# Substitutions in a minibinder against UPF0235 protein EUU25_02795

The target is UPF0235 protein EUU25_02795 from Sphingorhabdus.

Target sequence: MSAAPSTQDIIALLNVEEEIRLRVVPGAKVERLAIENASLKIWIRTAPEDGKANKAVISLLAKTLKLPKGAVTIISGHTSRDKRVRITLI

Starting binder sequence: SRDREELRRRYRALSDEGEQAELTAEYMRRAKAEGNPENFSYFYIVIYLLYRRTKDPAVKRRIEELLAAI

The predicted pose of the binder on its target:
């Protein structure tokens, strides 16, 4: 059990291509993020493979990092619980 | 935000990573002085991404110094 991750903890997961791998846990009562085994885990309320799941992932990650949603892009795993996202600021 | 747009424009106009780091730190200090944590977080992520991307050890060291001072 860990405290909510800081911005520094999350961005430390970025690879050289400015991408983070994450695992989605759908159907949760409360949306949250955690880092487990050096991997980002995101709980969302929506069902898996629902078109709304990707929107929830982007919204929650952007809100947590205090970034506009446009800075966060899902680049793979659109229909999978295992997703990669890219952070683009410049 | 006006400061974020301004940083992007000025950052893109520079080719030197050291100068890009100094510029970004300038905006971080401004965000801190203004009590703007959203802007501070944004600029922190910009300089951190540069830190991870750069192959120049001098730039890496300078970024570490800049972050320690802020």
């Amino acid at each position: 059990m860990s405290a909510a991750p800081s911005t520094q903890d999350i961005i430390a997961l970025l690879n050289v291509e400015e991408e983070i791998r994450l695992r989605v846990v759908p159907g949760a009562k409360v949306e949250r993020l955690a880092i487990e085994n050096a991997s980002l885990k995101i709980w969302i309320r929506t069902a898996p493979e629902d078109g709304k799941a990707n929107k929830a992932v982007i919204s929650l990650l952007a809100k947590t990092l205090k970034l506009p949603k446009g800075a966060v892009t899902i680049i793979s795993g659109h229909t999978s619980r295992d997703k990669r996202v890219r952070i683009t600021l410049i | 935000s006006r400061d974020r747009e301004e940083l992007r424009r000025r950052y893109r106009a520079l080719s030197d990573e050291g100068e890009q780091a100094e510029l970004t730190a300038e905006y971080m200090r401004r965000a801190k002085a203004e009590g703007n944590p959203e802007n501070f977080s944004y600029f922190y992520i910009v300089i951190y991404l540069l830190y991870r991307r750069t192959k120049d050890p001098a730039v890496k060291r300078r970024i570490e110094e800049l972050l320690a001072a802020i």

All structures and binding changes described here are computed predictions, and none has been measured.

## Helix 3 and the helix 1 flank

The first design, Y51G, leaves predicted binding about the same. Binder position 51, on helix 3, has no lasting target contact as either tyrosine or glycine, which probably explains why the ring is dispensable. The starting sequence remains the baseline, the best design so far and the one that receives the next substitutions.

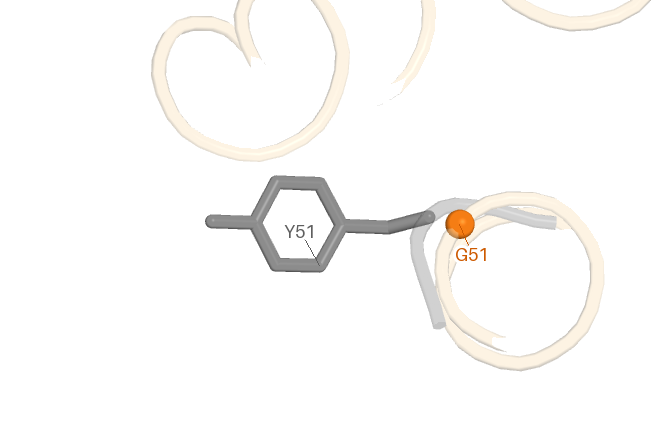
Y51G, with the old side chain gray and the new one orange; target residues, blue in the close-ups, are too distant to appear here. The close-ups each come from a single predicted structure, whose polar contacts are dashed; the text follows the consensus of the predictions, so the two can differ.

Combining R8W with Y42F gives a far poorer predicted binder, and both are dropped. In the baseline, binder Arg8 rests against target Ile90, while binder Tyr42 lies against target Leu67 and Leu89 and hydrogen-bonds to the Leu89 backbone. The new design cannot be placed reliably on the target, and neither substitution can be blamed alone.

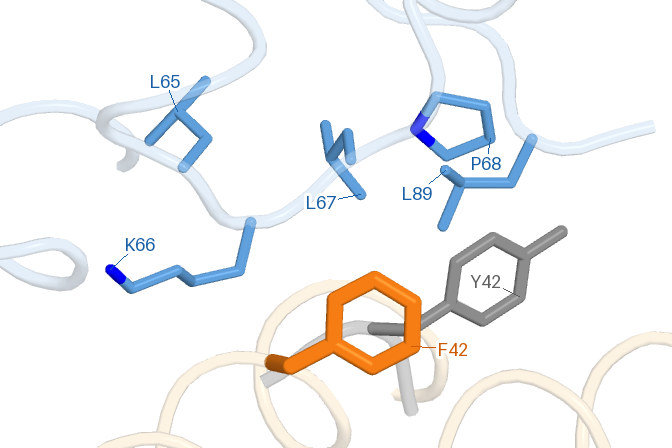
The Y42F site with target Leu65, Lys66, Leu67, Pro68 and Leu89.

With R8V and S41T, predicted binding is essentially unchanged, so the baseline stays. Binder Val8 only grazes target Leu89 and Ile90. Binder Thr41 meets target Thr7, giving up the serine's contact with Lys66 and hydrogen bond to the Leu65 backbone. That bond appears replaceable, at least in this pairing.

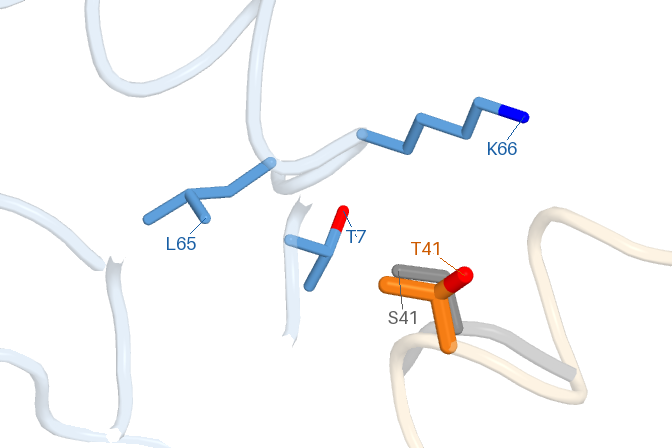
S41T beside target Thr7, Leu65 and Lys66.

R4Q and L7F together make a better predicted binder and become the baseline. On binder helix 1, Arg4 skims target Lys66 and Pro68, whereas Gln4 skims only Pro68. Binder Phe7 just reaches target Ile90, where Leu7 had no consistent contact. Less positive charge near the lysine or more nonpolar surface near the isoleucine could help, but these faint contacts do not settle which.

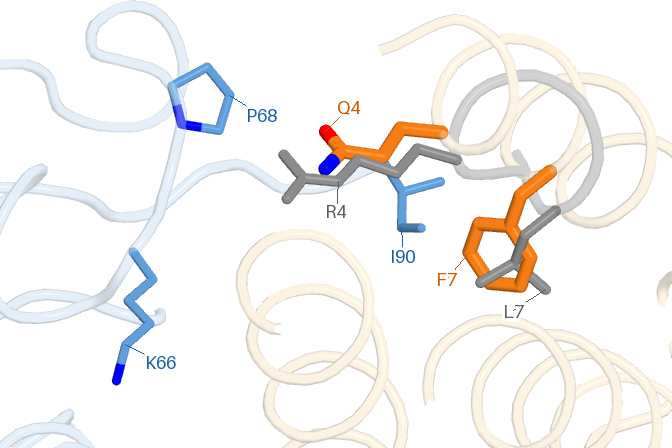
R4Q and L7F with target Lys66, Pro68 and Ile90.

## The binding face of helix 3

A design carrying Y42F and L49Q is a comparable predicted binder and is not kept. Binder Phe42 still touches target Leu67 and Leu89 but lacks the hydrogen-bonding hydroxyl. Binder Gln49 leaves target Leu14, stays against Glu18 and bonds to the Ile87 backbone. Binder Arg8 also picks up a hydrogen bond to the target's Leu89 backbone, so gains may offset losses.

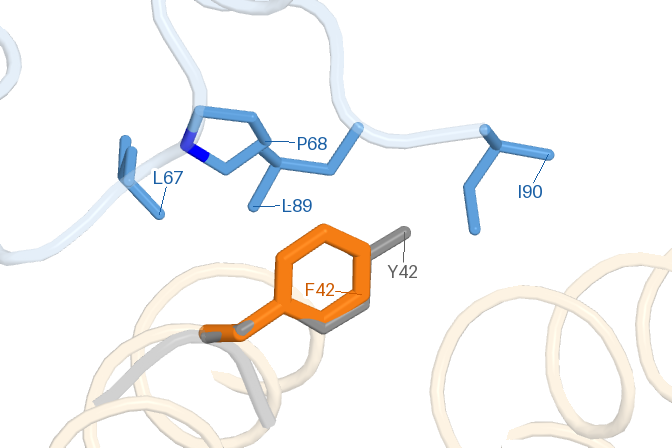
Y42F among target Leu67, Pro68, Leu89 and Ile90.

R53K makes little difference to predicted binding, and the arginine stays. Binder Arg53 forms a salt bridge with target Glu18, which the lysine hardly reaches. A close ion pair may be unnecessary while a positive charge remains nearby.

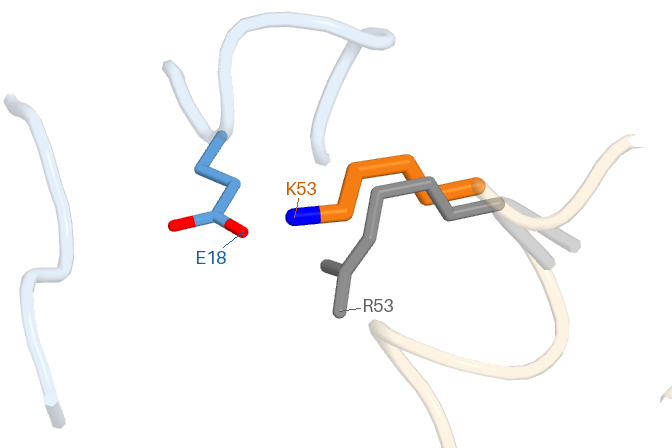
R53K near target Glu18.

The S41D design is a poorer predicted binder and is set aside. Binder Asp41 gains a salt bridge to target Lys66 but loses the bond to the Leu65 backbone, and binder Tyr44 comes away from target Ile11. Since the threonine design tolerates losing that bond, the cost more likely lies in desolvating a carboxylate or disturbing neighboring packing.

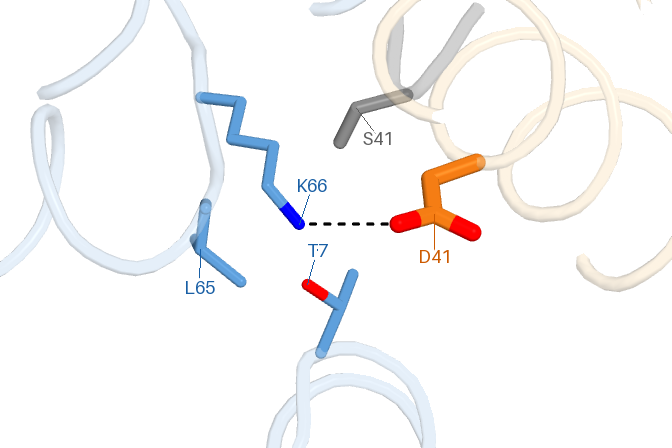
S41D with target Thr7, Leu65 and Lys66.

Y48F yields an equivalent predicted binder, leaving the baseline in place. The binder's ring keeps its contact with target Ile11 and loses Ala12, while binder Tyr44 gains a hydrogen bond to target Gln8. The hydroxyl at position 48 seems to add little overall.

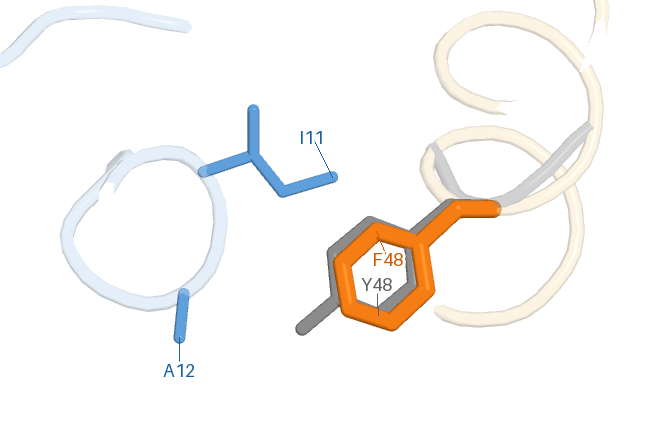
Y48F beside target Ile11 and Ala12.

Pairing E38K with Y42W produces a poorer predicted binder, so neither is retained. Binder Lys38 presses against target Lys66, which the glutamate only brushed. Binder Trp42 adds target Pro68 to the Leu67 and Leu89 contacts but forfeits the backbone hydrogen bond. Charge repulsion, the bulkier ring or the missing bond could each contribute.

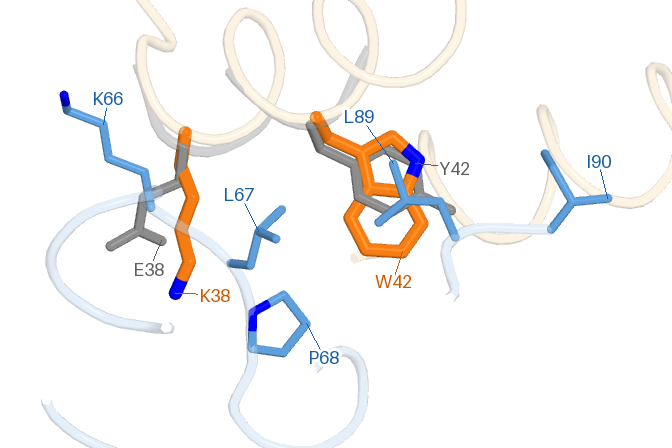
E38K and Y42W with target Lys66, Leu67, Pro68, Leu89 and Ile90.

Predicted binding holds level with V46M, which is not adopted. Valine and methionine at binder position 46 both lie against target Leu89 and Ile90, suggesting that this nonpolar patch accepts a longer side chain without rewarding it.

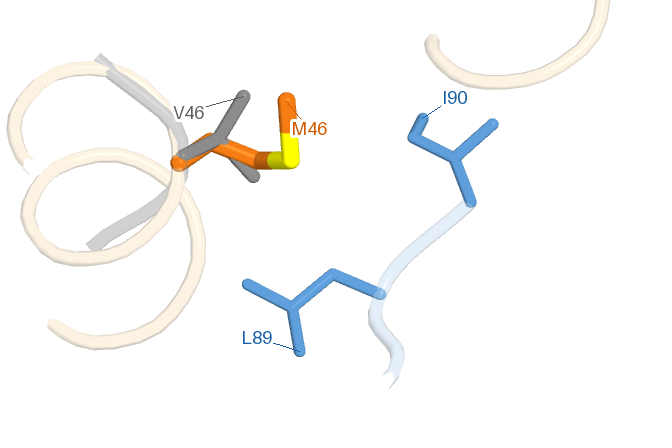
V46M next to target Leu89 and Ile90.

Y42W with I45H is a much poorer predicted binder and is discarded. Binder Ile45 normally nestles among target Thr7, Ile11, Leu67 and Leu89, and the new design has no dependable bound arrangement. The earlier Trp42 design suffers less, hinting that polar histidine suits this largely hydrophobic site badly, though I45H is not tested alone.

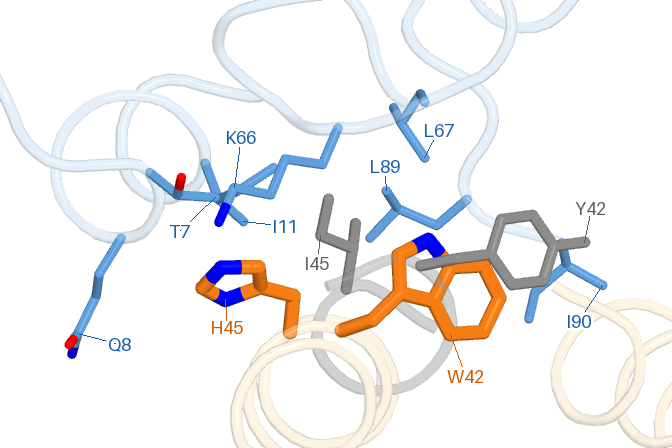
Y42W and I45H amid target residues including Thr7, Ile11, Leu67 and Leu89.

## Around target Leu14 and Glu18

L49I gives a better predicted binder and joins the baseline. Binder Ile49 touches target Leu14 and Glu18 just as leucine does, but binder Arg52 now also settles against Leu14. Branching closer to the backbone may let these side chains fit together more snugly.

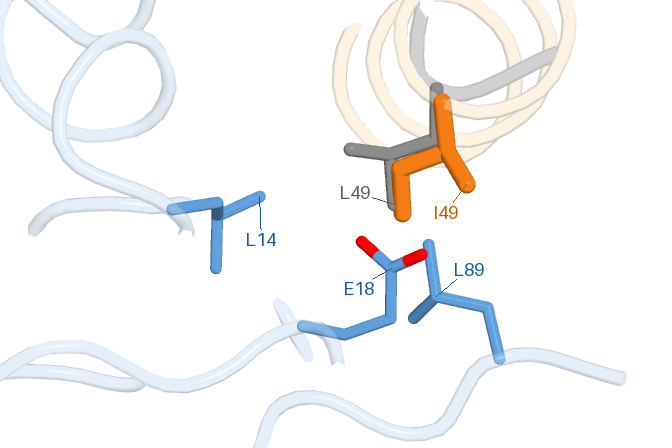
L49I with target Leu14, Glu18 and Leu89.

A poorer predicted binder results from R53Y, so Arg53 remains. Binder Tyr53 hydrogen-bonds to the target backbone at Leu14, Asn15 and Val16 and leans on the latter two. Binder Arg52 gains a bond to the target's Ala12 backbone but loses its packing against Leu14, and the salt bridge to target Glu18 disappears. The added bonds apparently fail to repay the lost charge and packing.

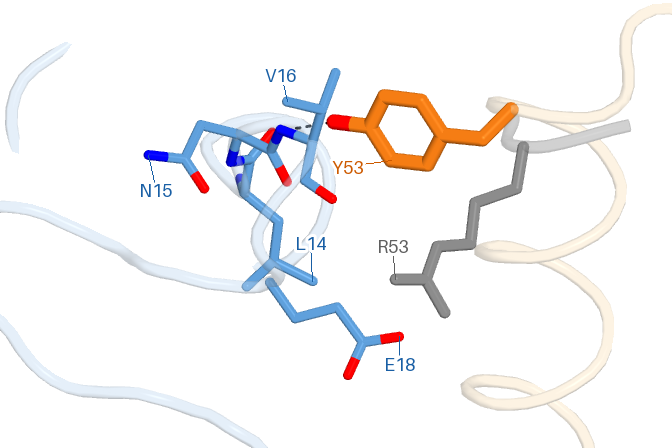
R53Y with target Leu14, Asn15, Val16 and Glu18.

## Across the interface and its supporting helix

The M28L design is a better predicted binder and becomes the baseline. Binder position 28, on helix 2, has no persistent target contact before or after, although binder Tyr44 gains packing against target Gln8. An indirect effect on the binder's helices is plausible, but direct contacts do not explain the result.

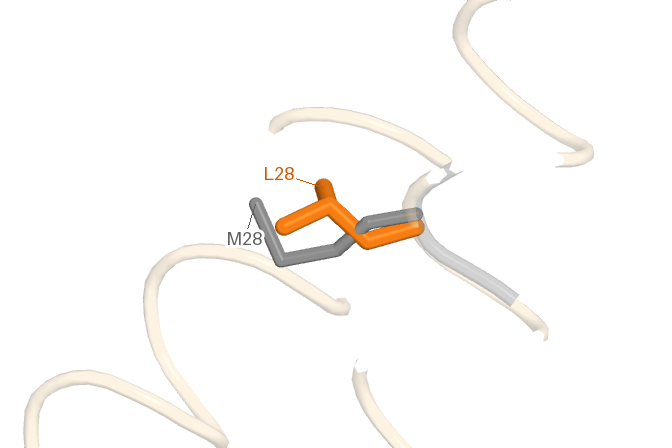
M28L, with no target residue near enough to draw.

Y44S plus R53G makes a far poorer predicted binder, and the baseline stands. Binder Tyr44 had covered target Gln8 and Ile11 and hydrogen-bonded to Gln8, while binder Arg53 had paired with target Glu18. Neither small replacement holds on to the target, and glycine may also loosen the helix. Their shares of the loss cannot be separated.

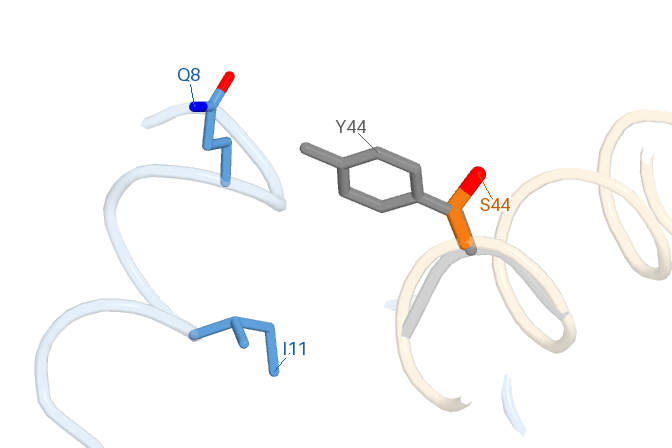
Y44S beside target Gln8 and Ile11.

With E38Y and I45R, the design is a much poorer predicted binder and goes no further. No trustworthy complex emerges. Binder Glu38 had only marginal contact with target Lys66, so a long, charged arginine in the hydrophobic site of binder Ile45 is the likelier cause, though the pairing leaves this unproven.

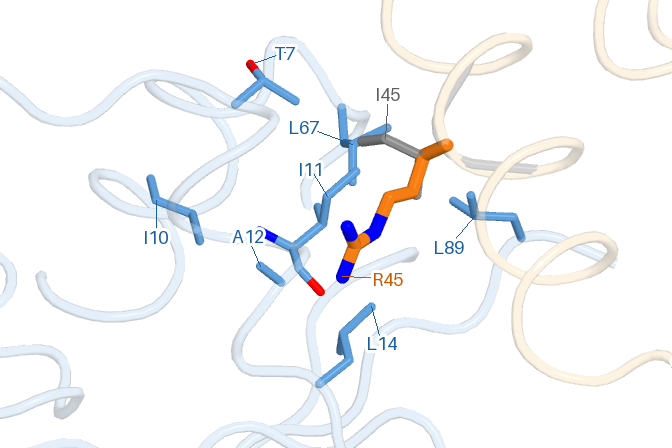
I45R laid onto the earlier design's pose, with target residues including Thr7, Ile11, Leu67 and Leu89.

R12L is neither a better nor a poorer predicted binder and is not carried forward. Both side chains at binder position 12 rest on target Ile90, suggesting that this contact depends on nonpolar carbon more than on charge.

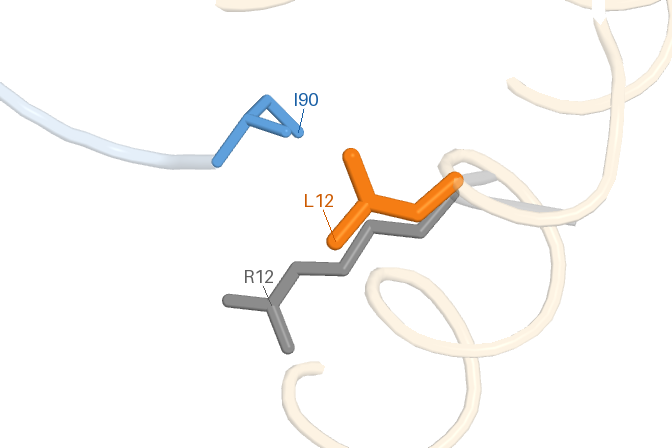
R12L next to target Ile90.

Q4L combined with Y42F yields a far poorer predicted binder, and both are rejected. Binder Leu4 loses the faint contact with target Pro68. Binder Phe42 stays against target Leu67 and Leu89 without the backbone hydrogen bond, while binder Arg8 bonds to the Leu89 backbone instead. The same exchange is tolerated alongside L49Q, so these contacts do not account for the size of the drop.

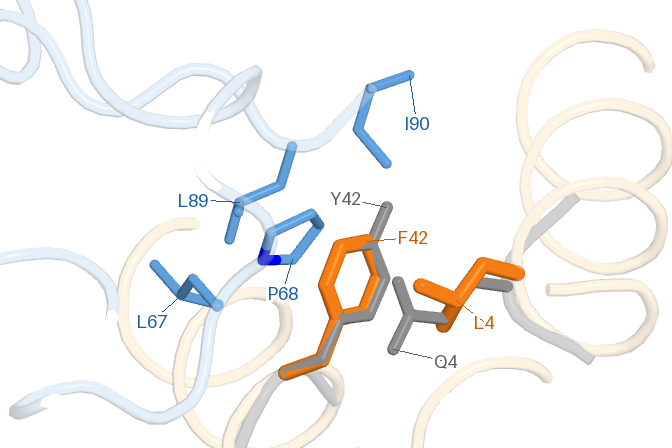
Q4L and Y42F with target Leu67, Pro68, Leu89 and Ile90.

## The whole interface

The best design carries R4Q, L7F, M28L and L49I. It is a far better predicted binder than the start, with a confidently modelled interface.

Final binder sequence: SRDQEEFRRRYRALSDEGEQAELTAEYLRRAKAEGNPENFSYFYIVIYILYRRTKDPAVKRRIEELLAAI

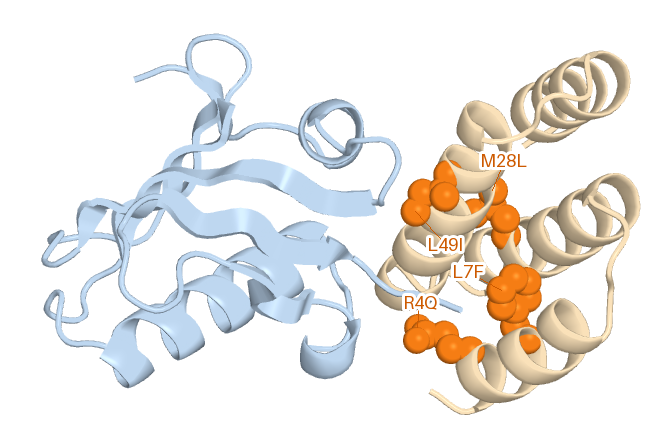
The final complex, with the target pale blue, the binder pale orange and side chains that differ from the start as orange spheres.

The predictions favor a helix that covers the target's hydrophobic surface at Ile11, Leu67 and Leu89. On the binder, this means isoleucine at 45, a nonpolar residue at 46, an aromatic ring at 48, and tyrosines at 42 and 44 that combine packing with hydrogen bonds. Toward the edges, they favor a small, neutral hydroxyl side chain at 41, isoleucine at 49 against target Leu14, and a positive residue at 53 near target Glu18. Binder helix 1 covers target Ile90 through positions 7, 8, 11 and 12. Binder Gln4 and Phe7 are favored as a pair, as is Leu28 away from the contact surface.

The predictions disfavor aspartate at binder position 41 and tyrosine at 53, despite the polar contacts they add. Paired substitutions also argue, less directly, against polar or charged residues at 45, tryptophan at 42, and shortening 44 and 53 together. Phenylalanine at 42 is risky, being tolerated only alongside L49Q.